Designing a minibinder for a calcineurin-like phosphoesterase domain-containing protein

How does a small protein hold on to a surface made largely of β-strands? This site on a calcineurin-like phosphoesterase domain-containing protein mixes backbone groups that need hydrogen-bond partners, hydrophobic side chains that prefer to be covered, and charged groups that are already well served by water. A binder has to repay each polar group for the water it displaces while fitting closely over the nonpolar ones.

Target sequence: MEKNIYFLSDAHLGSLAIPHARTQERRLVRFLDSIKEKASAIYLLGDMFDFWDEYRYVVPKGFTRFLGKLSELTDDGVEVHFFTGNHDVWTYGYLEKECGVIVHKAPITTELYGKIFYLAHGDGLGDPDPMFRFLRRVFHNRCCQRLLNFVHPRWGMALGLNWAKHSRLKRIDGKEVPFMGEEKEYLVRFAQEYQCNHPDIDYLLFGHRHIELDITINKTARMLILGDWISQFTYAVFDGEHLLLGQYVEGESKF

Starting binder, 65 residues: ELELIKLLIDPETGEYAFEVRVEGTRLVSYFFDEDDGLDYARAQLRFYRSEGWRKLEFRYRTVNQ

Predicted starting complex, target first:
Amino acid sequence: MEKNIYFLSDAHLGSLAIPHARTQERRLVRFLDSIKEKASAIYLLGDMFDFWDEYRYVVPKGFTRFLGKLSELTDDGVEVHFFTGNHDVWTYGYLEKECGVIVHKAPITTELYGKIFYLAHGDGLGDPDPMFRFLRRVFHNRCCQRLLNFVHPRWGMALGLNWAKHSRLKRIDGKEVPFMGEEKEYLVRFAQEYQCNHPDIDYLLFGHRHIELDITINKTARMLILGDWISQFTYAVFDGEHLLLGQYVEGESKF
Amino acid sequence: ELELIKLLIDPETGEYAFEVRVEGTRLVSYFFDEDDGLDYARAQLRFYRSEGWRKLEFRYRTVNQ
Repeated sequence: MEKNIYFLSDAHLGSLAIPHARTQERRLVRFLDSIKEKASAIYLLGDMFDFWDEYRYVVPKGFTRFLGKLSELTDDGVEVHFFTGNHDVWTYGYLEKECGVIVHKAPITTELYGKIFYLAHGDGLGDPDPMFRFLRRVFHNRCCQRLLNFVHPRWGMALGLNWAKHSRLKRIDGKEVPFMGEEKEYLVRFAQEYQCNHPDIDYLLFGHRHIELDITINKTARMLILGDWISQFTYAVFDGEHLLLGQYVEGESKF
Repeated sequence: ELELIKLLIDPETGEYAFEVRVEGTRLVSYFFDEDDGLDYARAQLRFYRSEGWRKLEFRYRTVNQ
């Protein structure tokens, strides 16, 4: 019958702020392996790498299992969509050619099994922080991207990884807040306005915020924020009829 | 356990939201209509059972806040 479509985001693989990076990568790979036979498509909604910059002849090391799993999935006919987030903007063809993934550098609207999905990482969508907006413009500027790639990879990667480490540490609240303040979340405001102007959209999915959110907006559509693959291990799955929010759990805790 | 919770969100208008919660996780989904919440809860129950969760119970309750 129809296979499922999976959505996940924000693994931040290789982060200097996260202990046990190999365990993190292996858990993600085990999840992807567990859904391989069930999935027709997998959407990676941004920031899968904590910092990713492709140089002319080199790519960052340390992701052999993840990259290999992506290649295996696409070789087996699973459609894998890779969205760039604010931490892995600097992709220039390697992932497409070597892993077979489809890279998206901007939000898309697509039809999946008869439902209209708006898919984005969520960076730069209504964020009021002026420093973040400035940095995002710098990161997406082609001249700045070229300048970064002229820096020796040792120094370029060091700058990127340390920026990502400090950015990650500054955003760690240490606590998750129950959903009770939709009006304060800027992505919710964006999604409400966007869906209002595009009423055919059934589902809006985002990452970026590292929170789990699943709400009905404008009385007709659902808006989801996918959490992360650092501590939450949450994903969404669409079976053609229902879009479900799930959490990857291993072992006896399922009982 | 899987819970459907009817929550009063605006006492001035009598509006309700319908929360579907999976106990033991942080997974919560909010619906505007009770029938949508029930349909989602049944789908979640089927999904978790297919993933190997055998003793998942469904519970409905109303909370005024």

All structures and binding effects described here are computed predictions, and none is an experimental measurement. Each design is made from the template, meaning the best binder so far, and compared with it. Replacements are always in the binder.

1. What happens with E51D, which shortens an acidic side chain in the binder's first helix? Prediction: affinity is expected to stay about the same. E51 forms a salt bridge with the target's K38 and a backbone hydrogen bond to its K254. Aspartate keeps both and adds a salt bridge to K254. The extra pairing brings no clear benefit, perhaps because water competes well for flexible lysines. The template keeps E51.

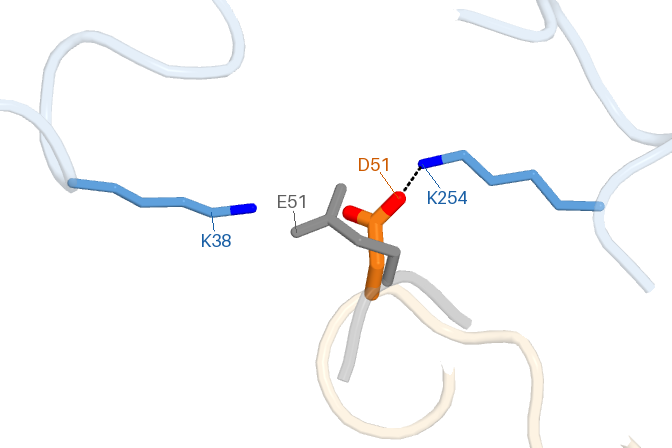
E51D beside target K38 and K254, with the old side chain in gray, the new one in orange and the target's residues in blue. In every panel, a dashed line is a polar contact in that particular model; the text counts only contacts that most of the models share.

2. What if E51Q removes the charge at the same position? Prediction: this design is expected to bind about as tightly as the template. Glutamine trades the salt bridge with target K38 for a hydrogen bond and loses the backbone bond to target K254. A neutral polar group appears to serve about as well as an acid here. E51 stays.

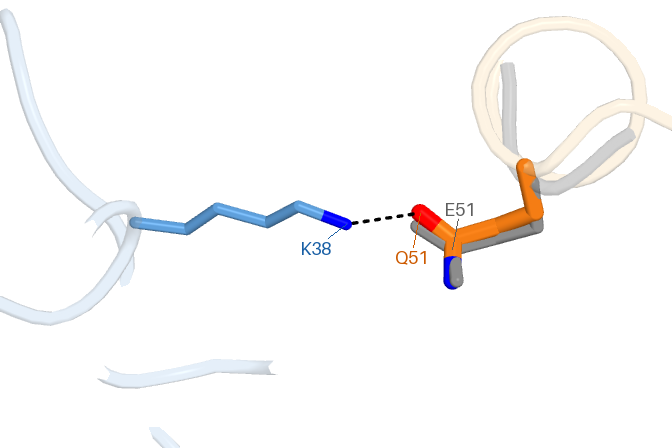
E51Q shown with target K38.

3. How does W53Y, a smaller aromatic residue in a binder loop, affect binding? Prediction: it is expected to leave affinity essentially unchanged. Tryptophan and tyrosine both rest against target K254, and either ring probably offers enough surface for the lysine's hydrocarbon stem. The template retains W53.

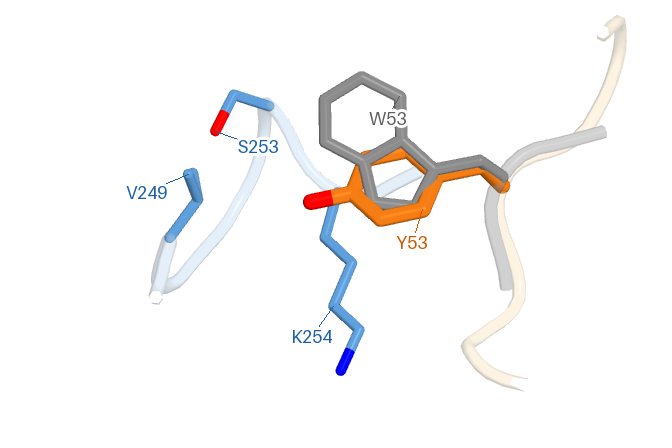
W53Y with target V249, S253 and K254.

4. Does it matter if R26K exchanges one positive loop residue for another? Prediction: the binder is predicted to hold about as well as before. Arginine forms a salt bridge with target E176, whereas lysine loses it and only grazes target E212. This suggests that the bridge contributes little overall. The replacement is not kept.

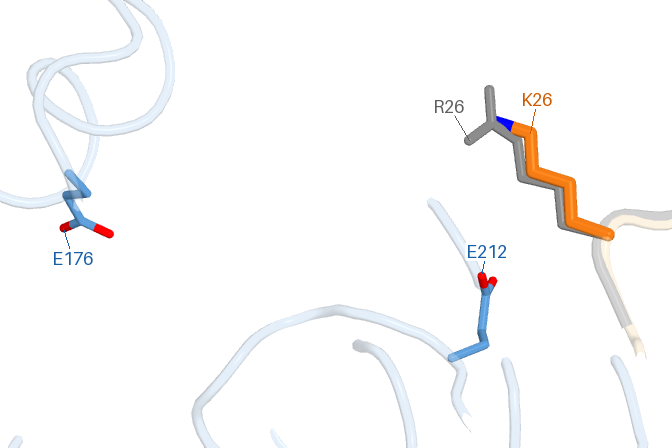
R26K with target E176 and E212.

5. What does F32Y do by adding a hydroxyl to the ring just beyond the binder's third strand? Prediction: no appreciable change in affinity is expected. Both rings lie against target T216 and K219, and the hydroxyl finds no new hydrogen-bond partner on the target. F32 remains.

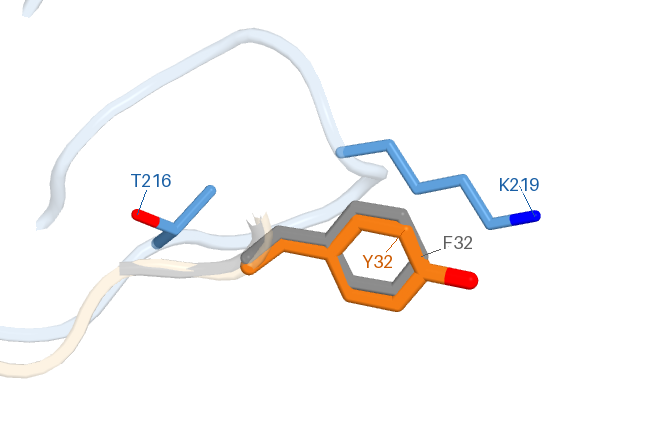
F32Y beside target T216 and K219.

6. What follows when R26T puts a short, neutral side chain in the loop? Prediction: this design is expected to be a stronger binder. Threonine gives up the salt bridge to target E176 and hydrogen-bonds to target Q247 through both backbone and side chain. The binder's T25 also settles against Q247, and its Y48 bonds to that residue's backbone, although its W53 loses contact with target K254. Lysine also drops the salt bridge but brings no gain, so the new bonds around Q247 are the likelier explanation. This design becomes the template.

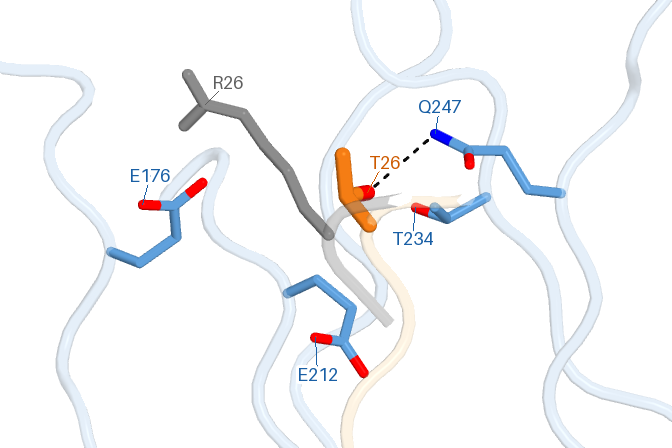
R26T among target E176, E212, T234 and Q247.

7. What is the effect of K55G, which removes a side chain from a binder loop? Prediction: binding is expected to be much the same. Neither lysine nor glycine makes a lasting contact with the target, so there seems to be little at the interface to lose. The template keeps K55.

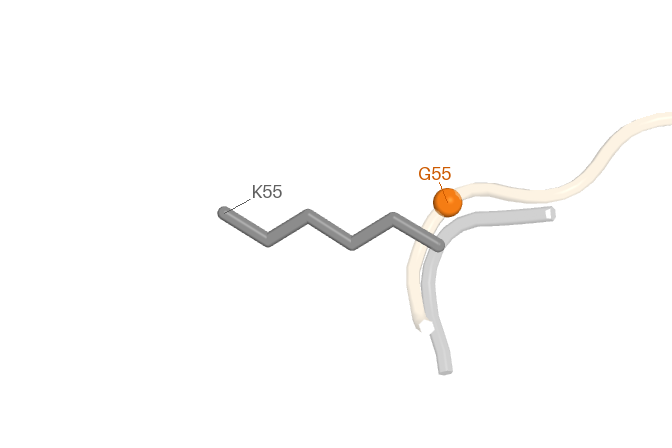
K55G, with no target residue near enough to be drawn.

8. How does the binder fare with F31D/Q44Y, which puts an acid in the third strand and an aromatic ring in the first helix? Prediction: it is predicted to bind more weakly. F31 lies against target R222, but aspartate leaves that contact and only brushes target T216. Y44 preserves glutamine's packing with target L244 and its hydrogen bond to the backbone of target L245. Elsewhere, the binder's F32 parts from target K219, and its Y40 loses a bond to the L245 backbone. Losing the ring at 31 is a plausible cause, but so is added bulk at 44, and the paired design cannot separate them. Neither is carried forward.

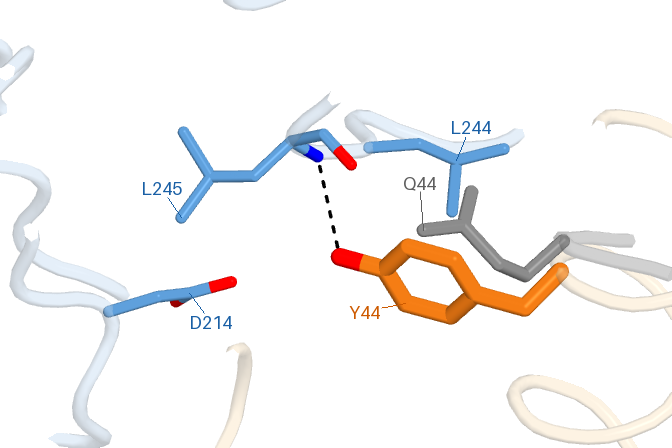
Q44Y with target D214, L244 and L245.

9. What about S29R, which places a long, positive side chain in the third strand? Prediction: this design is expected to be a far weaker binder. Serine sits against target D214 and hydrogen-bonds to it. With arginine, no reliable bound arrangement emerges, so its contacts cannot be described. Although arginine might seem a natural partner for aspartate, a reasonable inference is that it is too large for the space serine occupies. S29 stays.

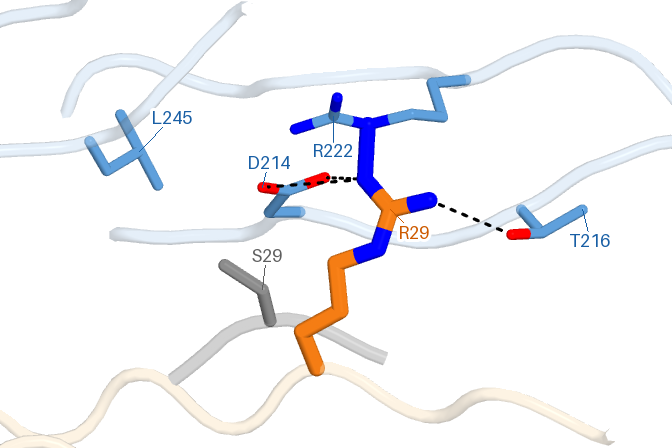
S29R with target D214, T216, R222 and L245.

10. Does I9L, which moves a side-chain branch in the binder's first strand, alter binding? Prediction: affinity is expected to hold level. Neither residue touches the target consistently, and their similar size and hydrophobicity probably let the fold accept either. The template retains I9.

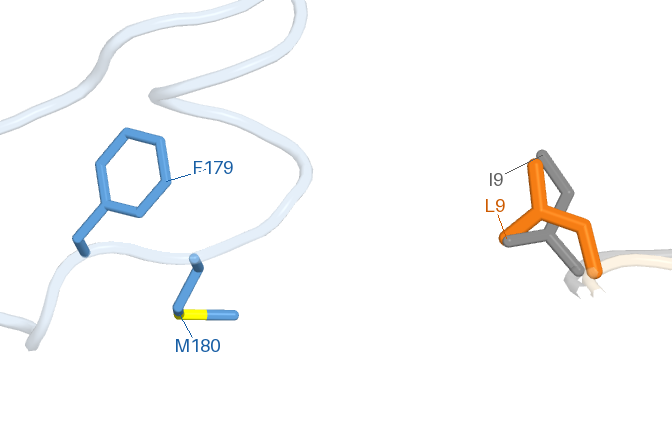
I9L shown with target F179 and M180.

11. What happens when Y30I/Y48L exchanges tyrosines in the third strand and first helix for aliphatic residues? Prediction: the pair is expected to enhance affinity. Like tyrosine, I30 pairs backbone to backbone with target D214 and T216 and lies against target I215. L48 gives up the hydrogen bond to the backbone of target Q247 and only skims target L245. Neighboring contacts shift: binder F32 moves from target K219 to I215, while binder E51 and W53 regain their contacts with target K254. Binder T25 leaves Q247, and binder Y40 loses its bond to the L245 backbone. Isoleucine's preference for β-strands may steady the pairing, but neither replacement is tested alone, so neither can take the credit. Both enter the template.

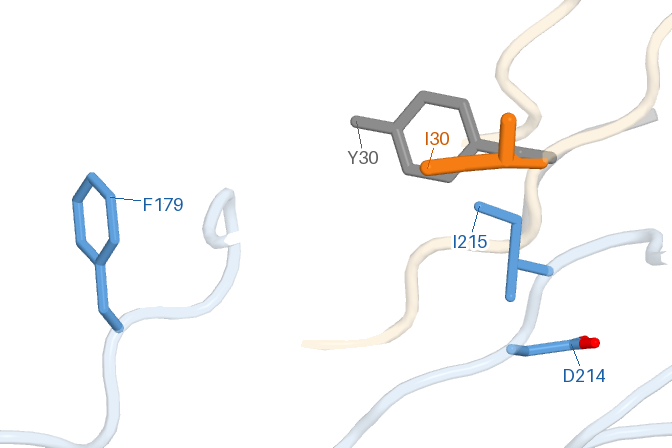
Y30I with target F179, D214 and I215.

12. How does K55H, which brings a ring to this loop position, compare? Prediction: it is predicted to bind about as tightly. In the current template, lysine makes glancing contact with target F255, and histidine rests more fully against it. That added contact, at the very end of the target chain, seems to be worth little. K55 is retained.

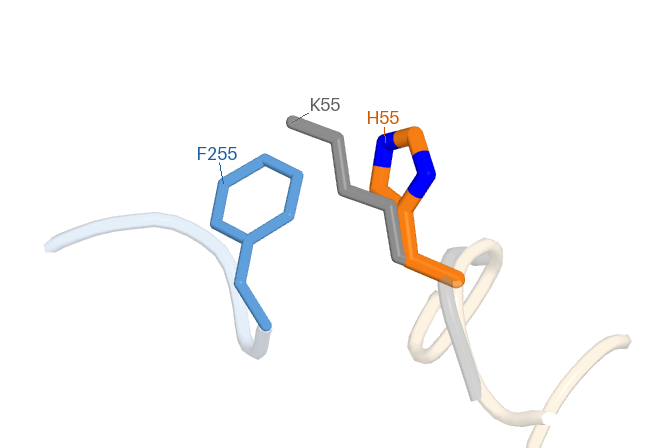
K55H beside target F255.

13. What does E51D do in the present template? Prediction: it is again expected to make little difference to affinity. This time aspartate exchanges the salt bridge with target K38 for one with target K254, keeping the backbone hydrogen bond to K254. Which lysine is engaged appears to matter little, and E51 remains.

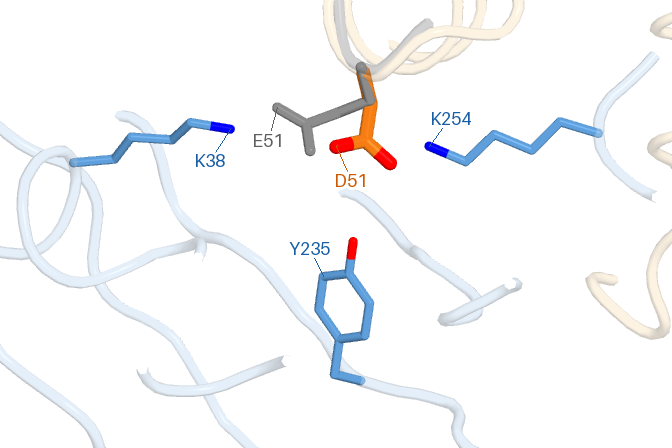
E51D with target K38, Y235 and K254.

14. What comes of E1M, which replaces the acid at the binder's N-terminus with methionine? Prediction: this design is predicted to bind more tightly. Neither residue has a persistent contact with the target, so the contacts do not explain the result. M1 joins the template.

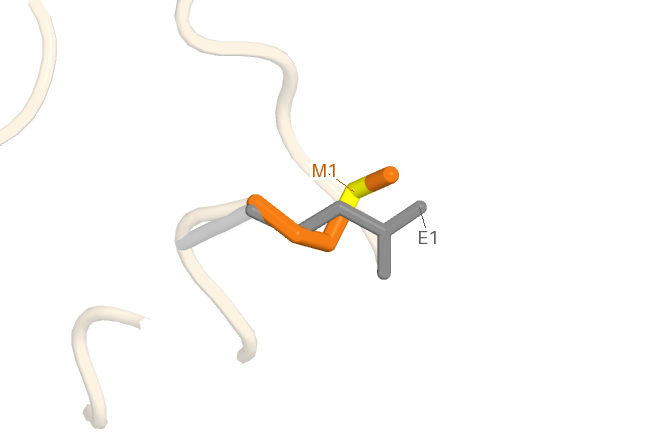
E1M, with no target residue close enough to appear.

15. How does T26S/G37A fare, removing a methyl group from the loop and adding one to the first helix? Prediction: it is expected to be a comparable binder. Serine preserves threonine's backbone and side-chain hydrogen bonds to target Q247, consistent with the hydroxyl mattering more than the methyl. Position 37 makes no regular target contact as either glycine or alanine. Neither replacement is kept.

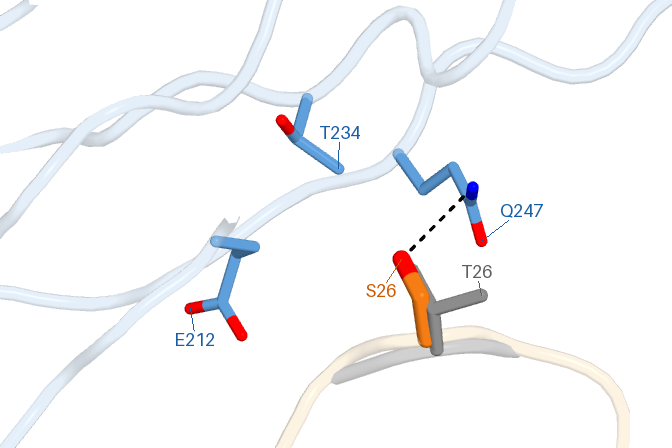
T26S with target E212, T234 and Q247.

The best binder overall is design 14, which carries E1M/R26T/Y30I/Y48L and is predicted to bind far more tightly than the starting binder.

Final sequence: MLELIKLLIDPETGEYAFEVRVEGTTLVSIFFDEDDGLDYARAQLRFLRSEGWRKLEFRYRTVNQ

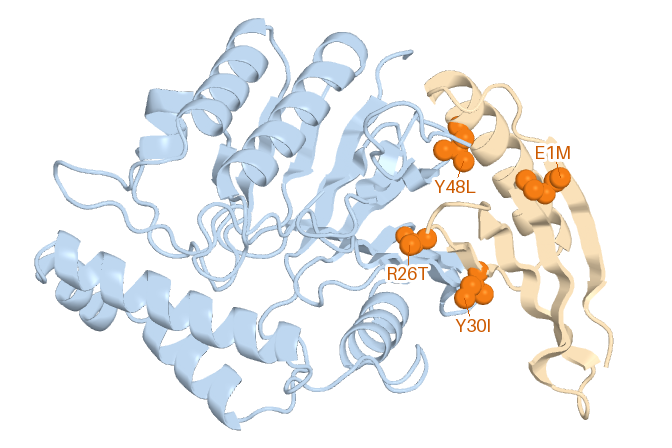
The whole final complex, with the target in pale blue, the binder in pale orange and the side chains that differ from the start as orange spheres.

What, then, does this target want? The predictions favor a binder strand that pairs with the backbone of target D214 and T216. That strand carries a small hydrogen-bonding residue at 29 against D214 and a hydrophobic one at 30 against target I215. Aromatic rings follow, at 31 against target R222 and at 32 against I215 and T216. Isoleucine at 30 with leucine at 48 is favored over tyrosines at both. In the preceding loop, the predictions favor a short hydroxyl side chain at 26 for target Q247, beside a leucine at 27 that lies along target L245 to Q247.

The binder's helix completes the modelled interface. Its D39 and A43 meet target H242, its Y40 and F47 cover target L244 and neighboring residues, and its Q44 bonds to the backbone of target L245, though none of these is varied alone. Binder positions 51, 53 and 55 tolerate the replacements tried, and methionine at 1 is favored for no evident structural reason. The predictions argue against bulky arginine at 29 and against combining aspartate at 31 with tyrosine at 44, and they offer little reward for an extra salt bridge to the target's lysines.